# Substitutions in a nanobody modelled against a bacterial immunity protein

The target was a bacterial protein containing an immunity protein 35 domain. Its site combined helices, strands and loops, with many aromatic and aliphatic side chains and a few charged ones.

Target sequence: MSKAITLIEAKIKAYAYLKENPVLINRMELIIIDEYTIEFEYGWAFFYQTKKFIETGDIFDAIVVGALIVNKFTGNLFETGTARTAEEYIEEYVEECRSKF

Starting binder, a 125-residue nanobody: QVQLVESGGGSVQAGGSLRLSCAASGSTGFIGLYGWFRQAPGKEREGVAALFKFVRKTYYADSVKGRFTVSLDNAKNTVYLQMNSLKPEDTALYYCAARVPVGSGPDPFGFKDYWGQGTQVTVSA

Predicted complex (target, then binder):
């Protein structure tokens, strides 16, 4: 049985992903909004935004990005799109996970 | 293309309430976030409230937090700003804005922004 990673470990993976994207990191500091995190059967969906927008509320400081899903069993990260709601993307992710077992 | 039309502005005494509306038309399904901005004469434009459609979350400037509420009627593609406990310093031209991601790549900074014409709010002492 593979041990599930913890929320802290998953969040570290999510931040590592953000820091490795030079378009994102070179433009603005990005933070995960902890109160928006959704836990579900296979892991977590993390939501992130620019630190500047969180501080200012100015729409011009905000970015439009998908959620970062981290699987608690595999440690794999998947970034969603933005065309649907986060809940719809999570539902699709769960269905894919279930169909492969 | 997205078009935004504000309404609901007017004059009110301090302590009063107003509800602004922003009707969006065109390719509204792609709007990623809505914002309300305001600009008083001789001052820089400032953000008042934002609504992120994807996460269904709202943000407010500290000066209006607890007094203003932004909401979306997705069926009507209309964003509202409910303004309660109005103060003279809330007097400004209020603008609705929408941000649409452009392109299909991983660059989250590719946006097109659309603005309404503004609606005047005047709060007398």
């Amino acid at each position: 049985m593979s041990k599930a990673i913890t929320l802290i470990e998953a969040k570290i993976k999510a931040y590592a992903y953000l820091k490795e994207n030079p378009v994102l990191i070179n433009r603005m500091e990005l933070i995960i909004i902890d109160e928006y995190t959704i836990e579900f059967e296979y892991g977590w969906a993390f939501f992130y935004q620019t630190k500047k927008f969180i501080e200012t509320g100015d729409i011009f400081d905000a970015i439009v990005v998908g959620a970062l899903i981290v699987n608690k069993f595999t440690g794999n990260l998947f970034e969603t799109g933005t065309a649907r709601t986060a809940e719809e993307y999570i539902e699709e992710y769960v269905e894919e996970c279930r169909s492969k077992f | 293309q997205v078009q935004l039309v504000e309404s609901g502005g007017g004059s009110v005494q301090a302590g009063g309430s107003l509800r602004l509306s922003c009707a969006a038309s065109g390719s509204t399904g792609f709007i990623g976030l809505y914002g309300w901005f305001r600009q008083a004469p001789g001052k820089e434009r400032e953000g008042v409230a934002a609504l992120f459609k994807f996460v269904r979350k709202t943000y407010y400037a500290d000066s209006v937090k607890g007094r203003f509420t932004v909401s979306l009627d997705n069926a009507k593609n209309t964003v509202y700003l409910q303004m309660n406990s109005l103060k003279p310093e809330d007097t400004a031209l209020y603008y609705c804005a929408a941000r649409v991601p452009v392109g299909s790549g991983p660059d989250p900074f590719g946006f097109k922004d659309y603005w309404g014409q503004g609606t005047q709010v005047t709060v007398s002492a």

All structures and outcomes were computed rather than measured, with each substitution judged by how a model rated the predicted interface. Each variant was made from, and compared with, the best design so far, called the incumbent. Numbering runs sequentially along each chain, not by an antibody scheme, and residues belong to the binder unless assigned to the target.

1. V55F, in CDR2, was predicted to be tolerated, with no clear change in binding. Phenylalanine offered a larger nonpolar surface than valine, but neither the starting design nor the variant could be placed reliably on the target, so there were no contacts to interpret. The starting design remained the incumbent.

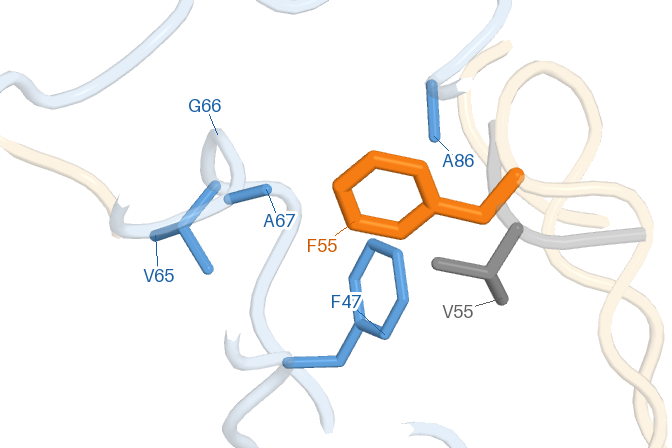
V55F, with the old side chain in gray, the new one in orange, and target residues F47, V65, G66, A67 and A86 in blue. Dashes in these pictures mark polar contacts in a single prediction; the text goes by what most predictions agree on, which may be fewer bonds.

2. G32T, in CDR1, was expected to give a weaker binder. A β-branched side chain replaced flexible glycine, but the binding geometry was uncertain before and after, leaving the cause unresolved. The substitution was discarded.

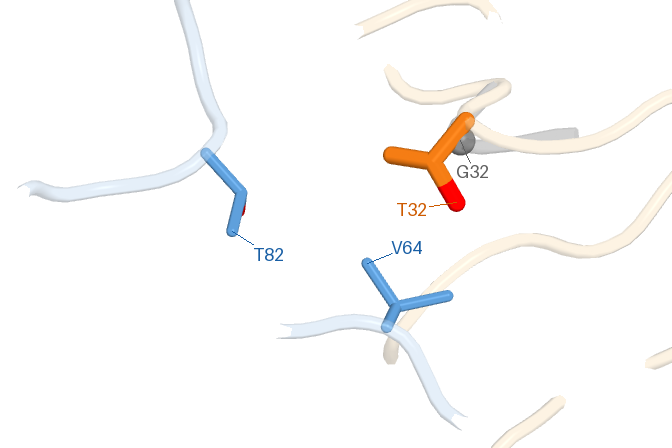
G32T beside target V64 and T82.

3. K57L in CDR2 and F111Y in CDR3 were together predicted to boost binding. A well-defined complex now emerged. L57 lay against target Y36 and F47, an aromatic patch plausibly better suited to leucine than to charged lysine. Y111 met target I63 and V64 and hydrogen-bonded to the backbone of the latter, which a phenylalanine side chain cannot do. Either substitution could have been responsible, and both entered the new incumbent.

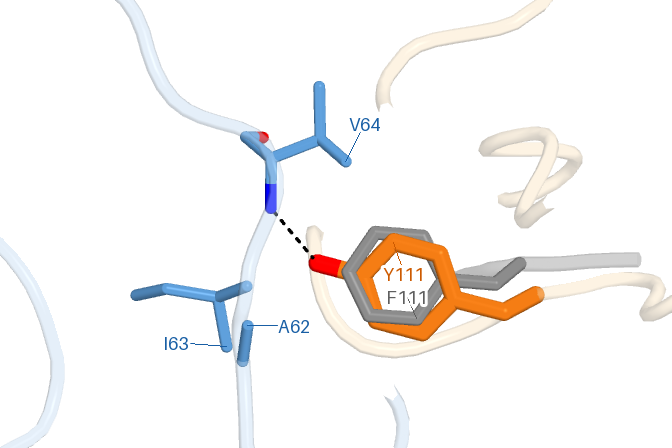
F111Y beside target A62, I63 and V64.

4. L57M in CDR2 with P106I in CDR3 was predicted to leave binding about the same. Methionine kept leucine's contact with target Y36 while exchanging target F47 for I33. Proline had only grazed target V23, whereas isoleucine rested against target L24, Y48 and V65. The added nonpolar contact brought no net benefit, and the incumbent stood.

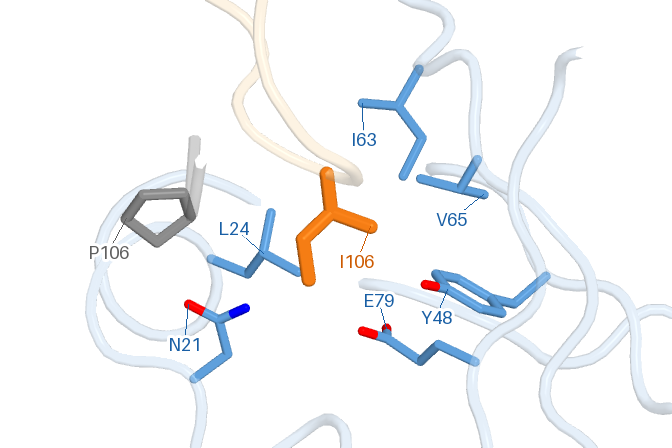
P106I near target L24, Y48 and V65, with the old binder superimposed on the new pose.

5. The CDR3 pair F109V and Y111I was predicted to destabilize the complex. F109 had contacted target L24, M28 and I63, while Y111 had supplied both packing and a hydrogen bond at target V64. With both rings replaced by smaller, branched side chains, the nanobody no longer had a dependable placement. The two effects could not be separated, and neither substitution was kept.

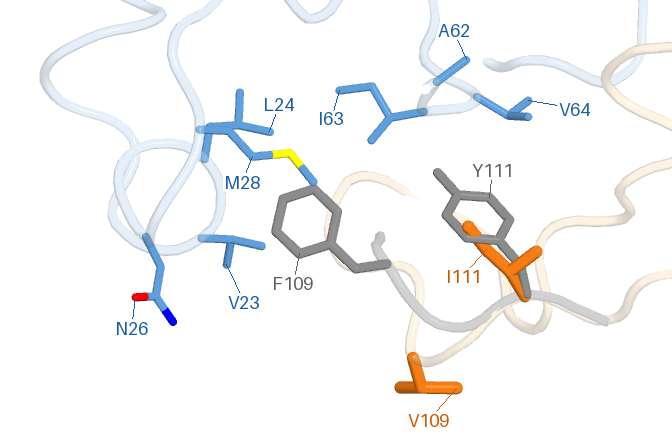
F109V and Y111I superimposed on the earlier design's pose, near target L24, M28, I63 and V64.

6. Binding was expected to change little with F52I, in CDR2. Isoleucine preserved the contacts with target Q49 and F53 and gave up that with target A62. This suggested that a sizeable nonpolar side chain sufficed here, even without a ring. The incumbent retained F52.

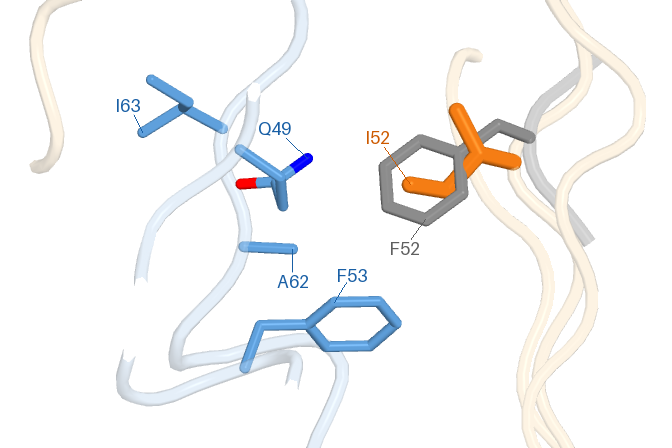
F52I beside target Q49, F53, A62 and I63.

7. Combining G32Y in CDR1 with F109N in CDR3 was predicted to be advantageous. Glycine had scarcely reached target V64, but tyrosine spread across target F47, V64, V65 and T82 and hydrogen-bonded to the backbone of target V65. Asparagine lost the nonpolar contacts of F109 and made no lasting ones of its own. The nanobody also shifted, bringing F52 and F54 against target F47. Tyrosine filling unused space seemed the likelier explanation, although it was not tested alone. This variant became the incumbent.

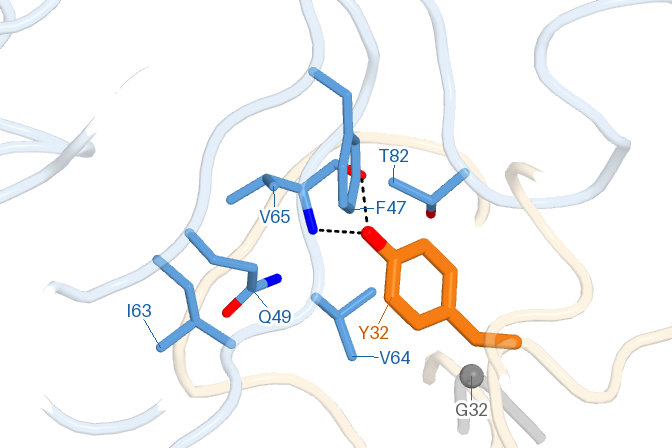
G32Y among target F47, V64, V65 and T82.

8. G29I in CDR1 with P108A in CDR3 was predicted to diminish binding. Position 29 merely brushed target A83 with either side chain. Alanine, however, lost proline's packing against target L24 and I63, and neighboring D107 lost its main-chain hydrogen bond with target V64. The rigid proline may have helped shape CDR3 for these interactions, though a cost from G29I could not be excluded. The pair was dropped.

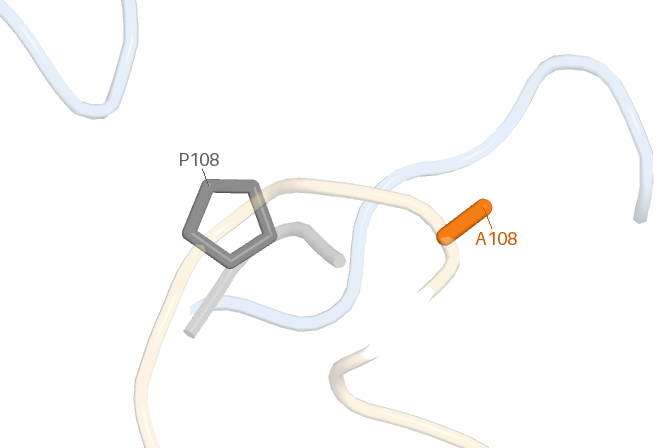
P108A, with the old binder superimposed on the new pose and no target residue close enough to be drawn.

9. The variant carrying F54G in CDR2 and P106S in CDR3 was expected to be a weaker binder. F54 had nestled among target F47, G66, A67, R84, T85, A86 and Y89, with a main-chain hydrogen bond to target A86. Glycine only skimmed target T85, A86 and E87, and serine lost proline's contacts with target V65 and E79. Vacating the space filled by the phenyl ring was a plausible cause, but both substitutions removed packing. The incumbent was unchanged.

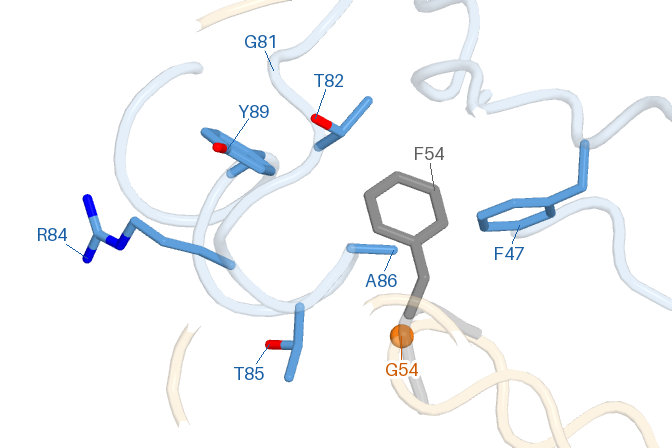
F54G near target F47, R84, T85, A86 and Y89.

10. V55F, in CDR2, was tried again on the current incumbent and was predicted to stabilize the complex. Valine had reached only target F47, whereas phenylalanine also covered target I33 and Y36, apparently fitting this hydrophobic patch more fully. Elsewhere, F30 gained contact with target A83, R84 and T85, while Y32 and F52 drew away from target F47. The same substitution had been neutral in variant 1, so its value probably depended on the intervening changes having positioned CDR2. It was carried forward.

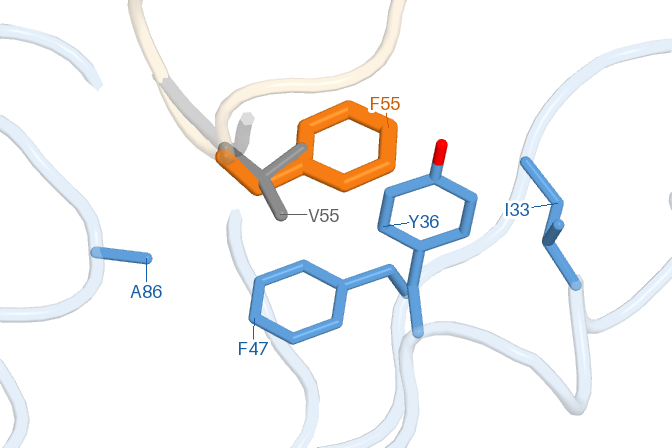
V55F beside target I33, Y36, F47 and A86.

11. Y32E in CDR1 and Y111H in CDR3 were jointly predicted to be severely damaging. Glutamate still touched target V64 but lost tyrosine's packing against target V65 and T82, along with its hydrogen bond. Histidine did not maintain the contact of Y111 with target V64. The nanobody moved, and F30 left target A83, R84 and T85. Smaller, more polar side chains probably suited this valine-bearing loop poorly. Both tyrosines were retained.

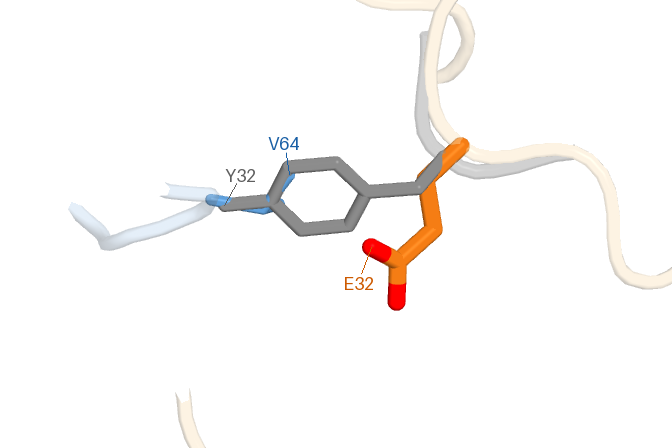
Y32E near target V64, with the old binder superimposed on the new pose.

12. G35L in CDR1 with K53S in CDR2 was predicted to be tolerated, without a gain. Leucine settled against target I59, which glycine had hardly touched, but L33 lost its own contact there, and F37 and R99 lost packing against target F60. New contact thus seemed to displace old. Position 53 stayed at the fringe of target T85 as either lysine or serine. Neither substitution was adopted.

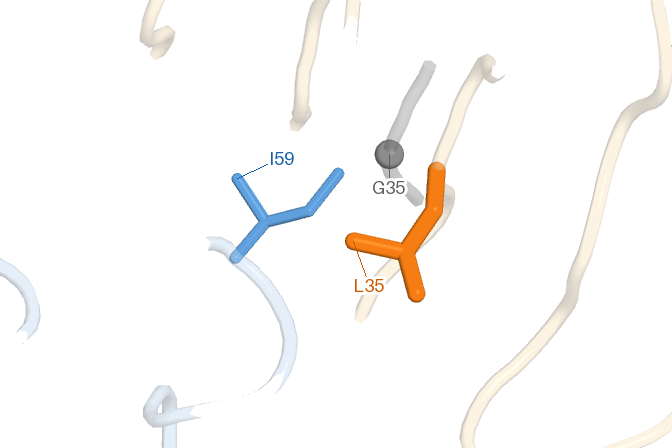
G35L beside target I59.

13. A weaker binder was expected from T58P, in CDR2. Both threonine and proline made only glancing contact with target Y36, but nearby F55 lost target I33 and Y36, and R56 lost its salt bridge to target E87. Proline restricts the backbone and lacks an amide hydrogen, so it may have distorted the segment presenting those residues. T58 was kept.

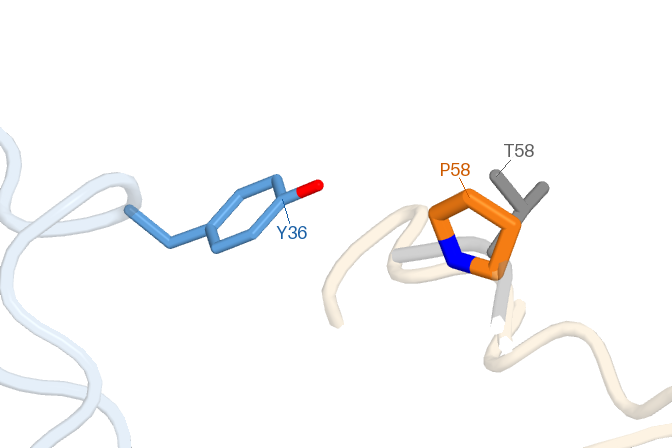
T58P beside target Y36.

14. The CDR2 substitutions F54Y and L57W were predicted to destabilize the complex. Tyrosine lay against target A83, R84 and T85, having left the recess by target F47, G66, A67 and Y89 and lost the main-chain hydrogen bond to target A86. Tryptophan kept target Y36 but traded target I33 for F47, and F30 lost its hold on target residues 83–85. The added hydroxyl, the bulkier indole, or both may have overcrowded a closely fitted region. The variant was set aside.

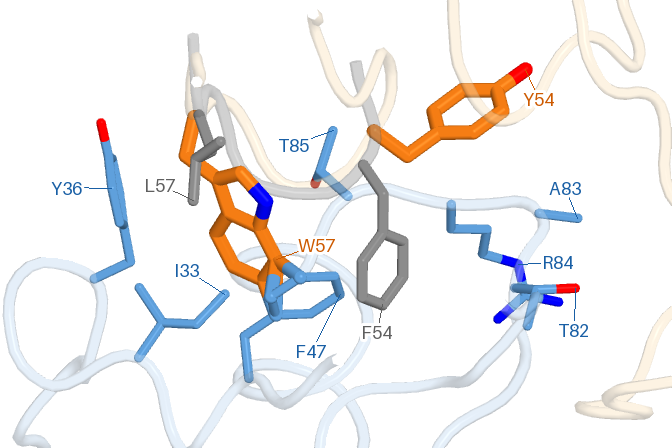
F54Y and L57W near target I33, Y36, F47, A83, R84 and T85.

15. Y32T in CDR1 with P101R in CDR3 was predicted to diminish binding greatly. Of tyrosine's partners, threonine retained only target V64. Arginine hydrogen-bonded to the backbone of target V64 but gave up proline's packing against that residue and target T82. The nanobody shifted much as in variant 11, again pulling F30 from target residues 83–85. The resemblance pointed to removal of Y32 as a shared cause, although neither variant isolated it. The incumbent held.

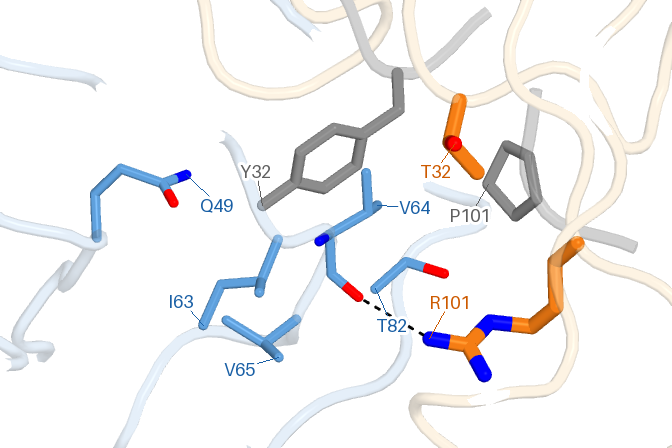
Y32T and P101R near target Q49, I63, V64, V65 and T82.

16. A98Y, at the base of CDR3, was predicted to be neutral. Alanine had made no persistent contact, and even the much larger tyrosine only brushed target I59, suggesting a peripheral position. Y59 gained a hydrogen bond to the backbone of target G57 without evident benefit. The substitution was not retained.

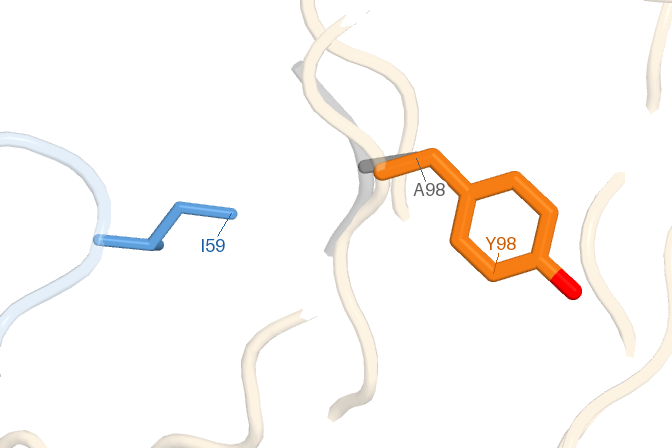
A98Y beside target I59.

The best design was variant 10, which carried G32Y, V55F, K57L, F109N and F111Y. It had a confidently modelled interface and was expected to be a far stronger binder than the starting nanobody.

Final sequence: QVQLVESGGGSVQAGGSLRLSCAASGSTGFIYLYGWFRQAPGKEREGVAALFKFFRLTYYADSVKGRFTVSLDNAKNTVYLQMNSLKPEDTALYYCAARVPVGSGPDPNGYKDYWGQGTQVTVSA

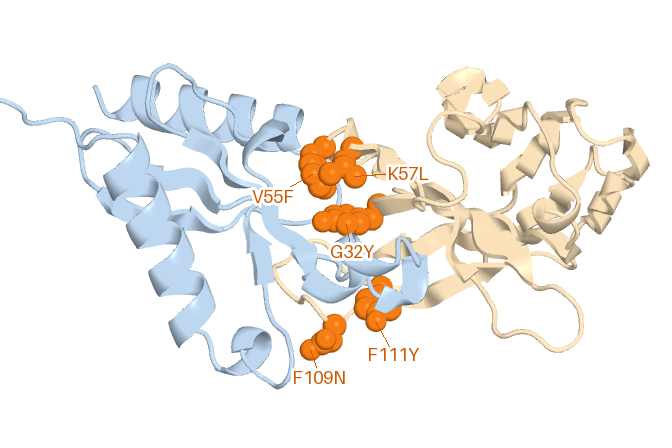
The final complex, with the target in pale blue, the binder in pale orange, and side chains that differ from the start as orange spheres.

Overall, the predictions favored closely fitted aromatic and aliphatic side chains in three regions. The target loop at V64 and V65 was best served by tyrosine at binder position 32, which combined packing with a hydrogen bond to the backbone, supported by P101 and Y111. The recess around target F47, G66, A67, A86 and Y89 suited phenylalanine at position 54. The adjoining patch of target I33, Y36 and F47 suited phenylalanine at 55, the only substitution with an isolated predicted benefit, and leucine or methionine at 57.

Around these regions, F30 covered target residues 82–85, while F37, R99 and W115 helped enclose target F60. R45 and R56 formed salt bridges with target D58 and E87, respectively. These binder positions were never varied, so their preferences remained untested.

The predictions disfavored variants that put small or acidic residues at 32, replaced the tyrosine at 111, shrank or enlarged F54, or removed the prolines at 101 and 108, although most of this evidence came from paired substitutions. Proline at 58 was disfavored on its own. Variants adding bulk at 35, 98 or 106 offered no predicted gain, so larger side chains appeared useful only where they filled available space without displacing their neighbors.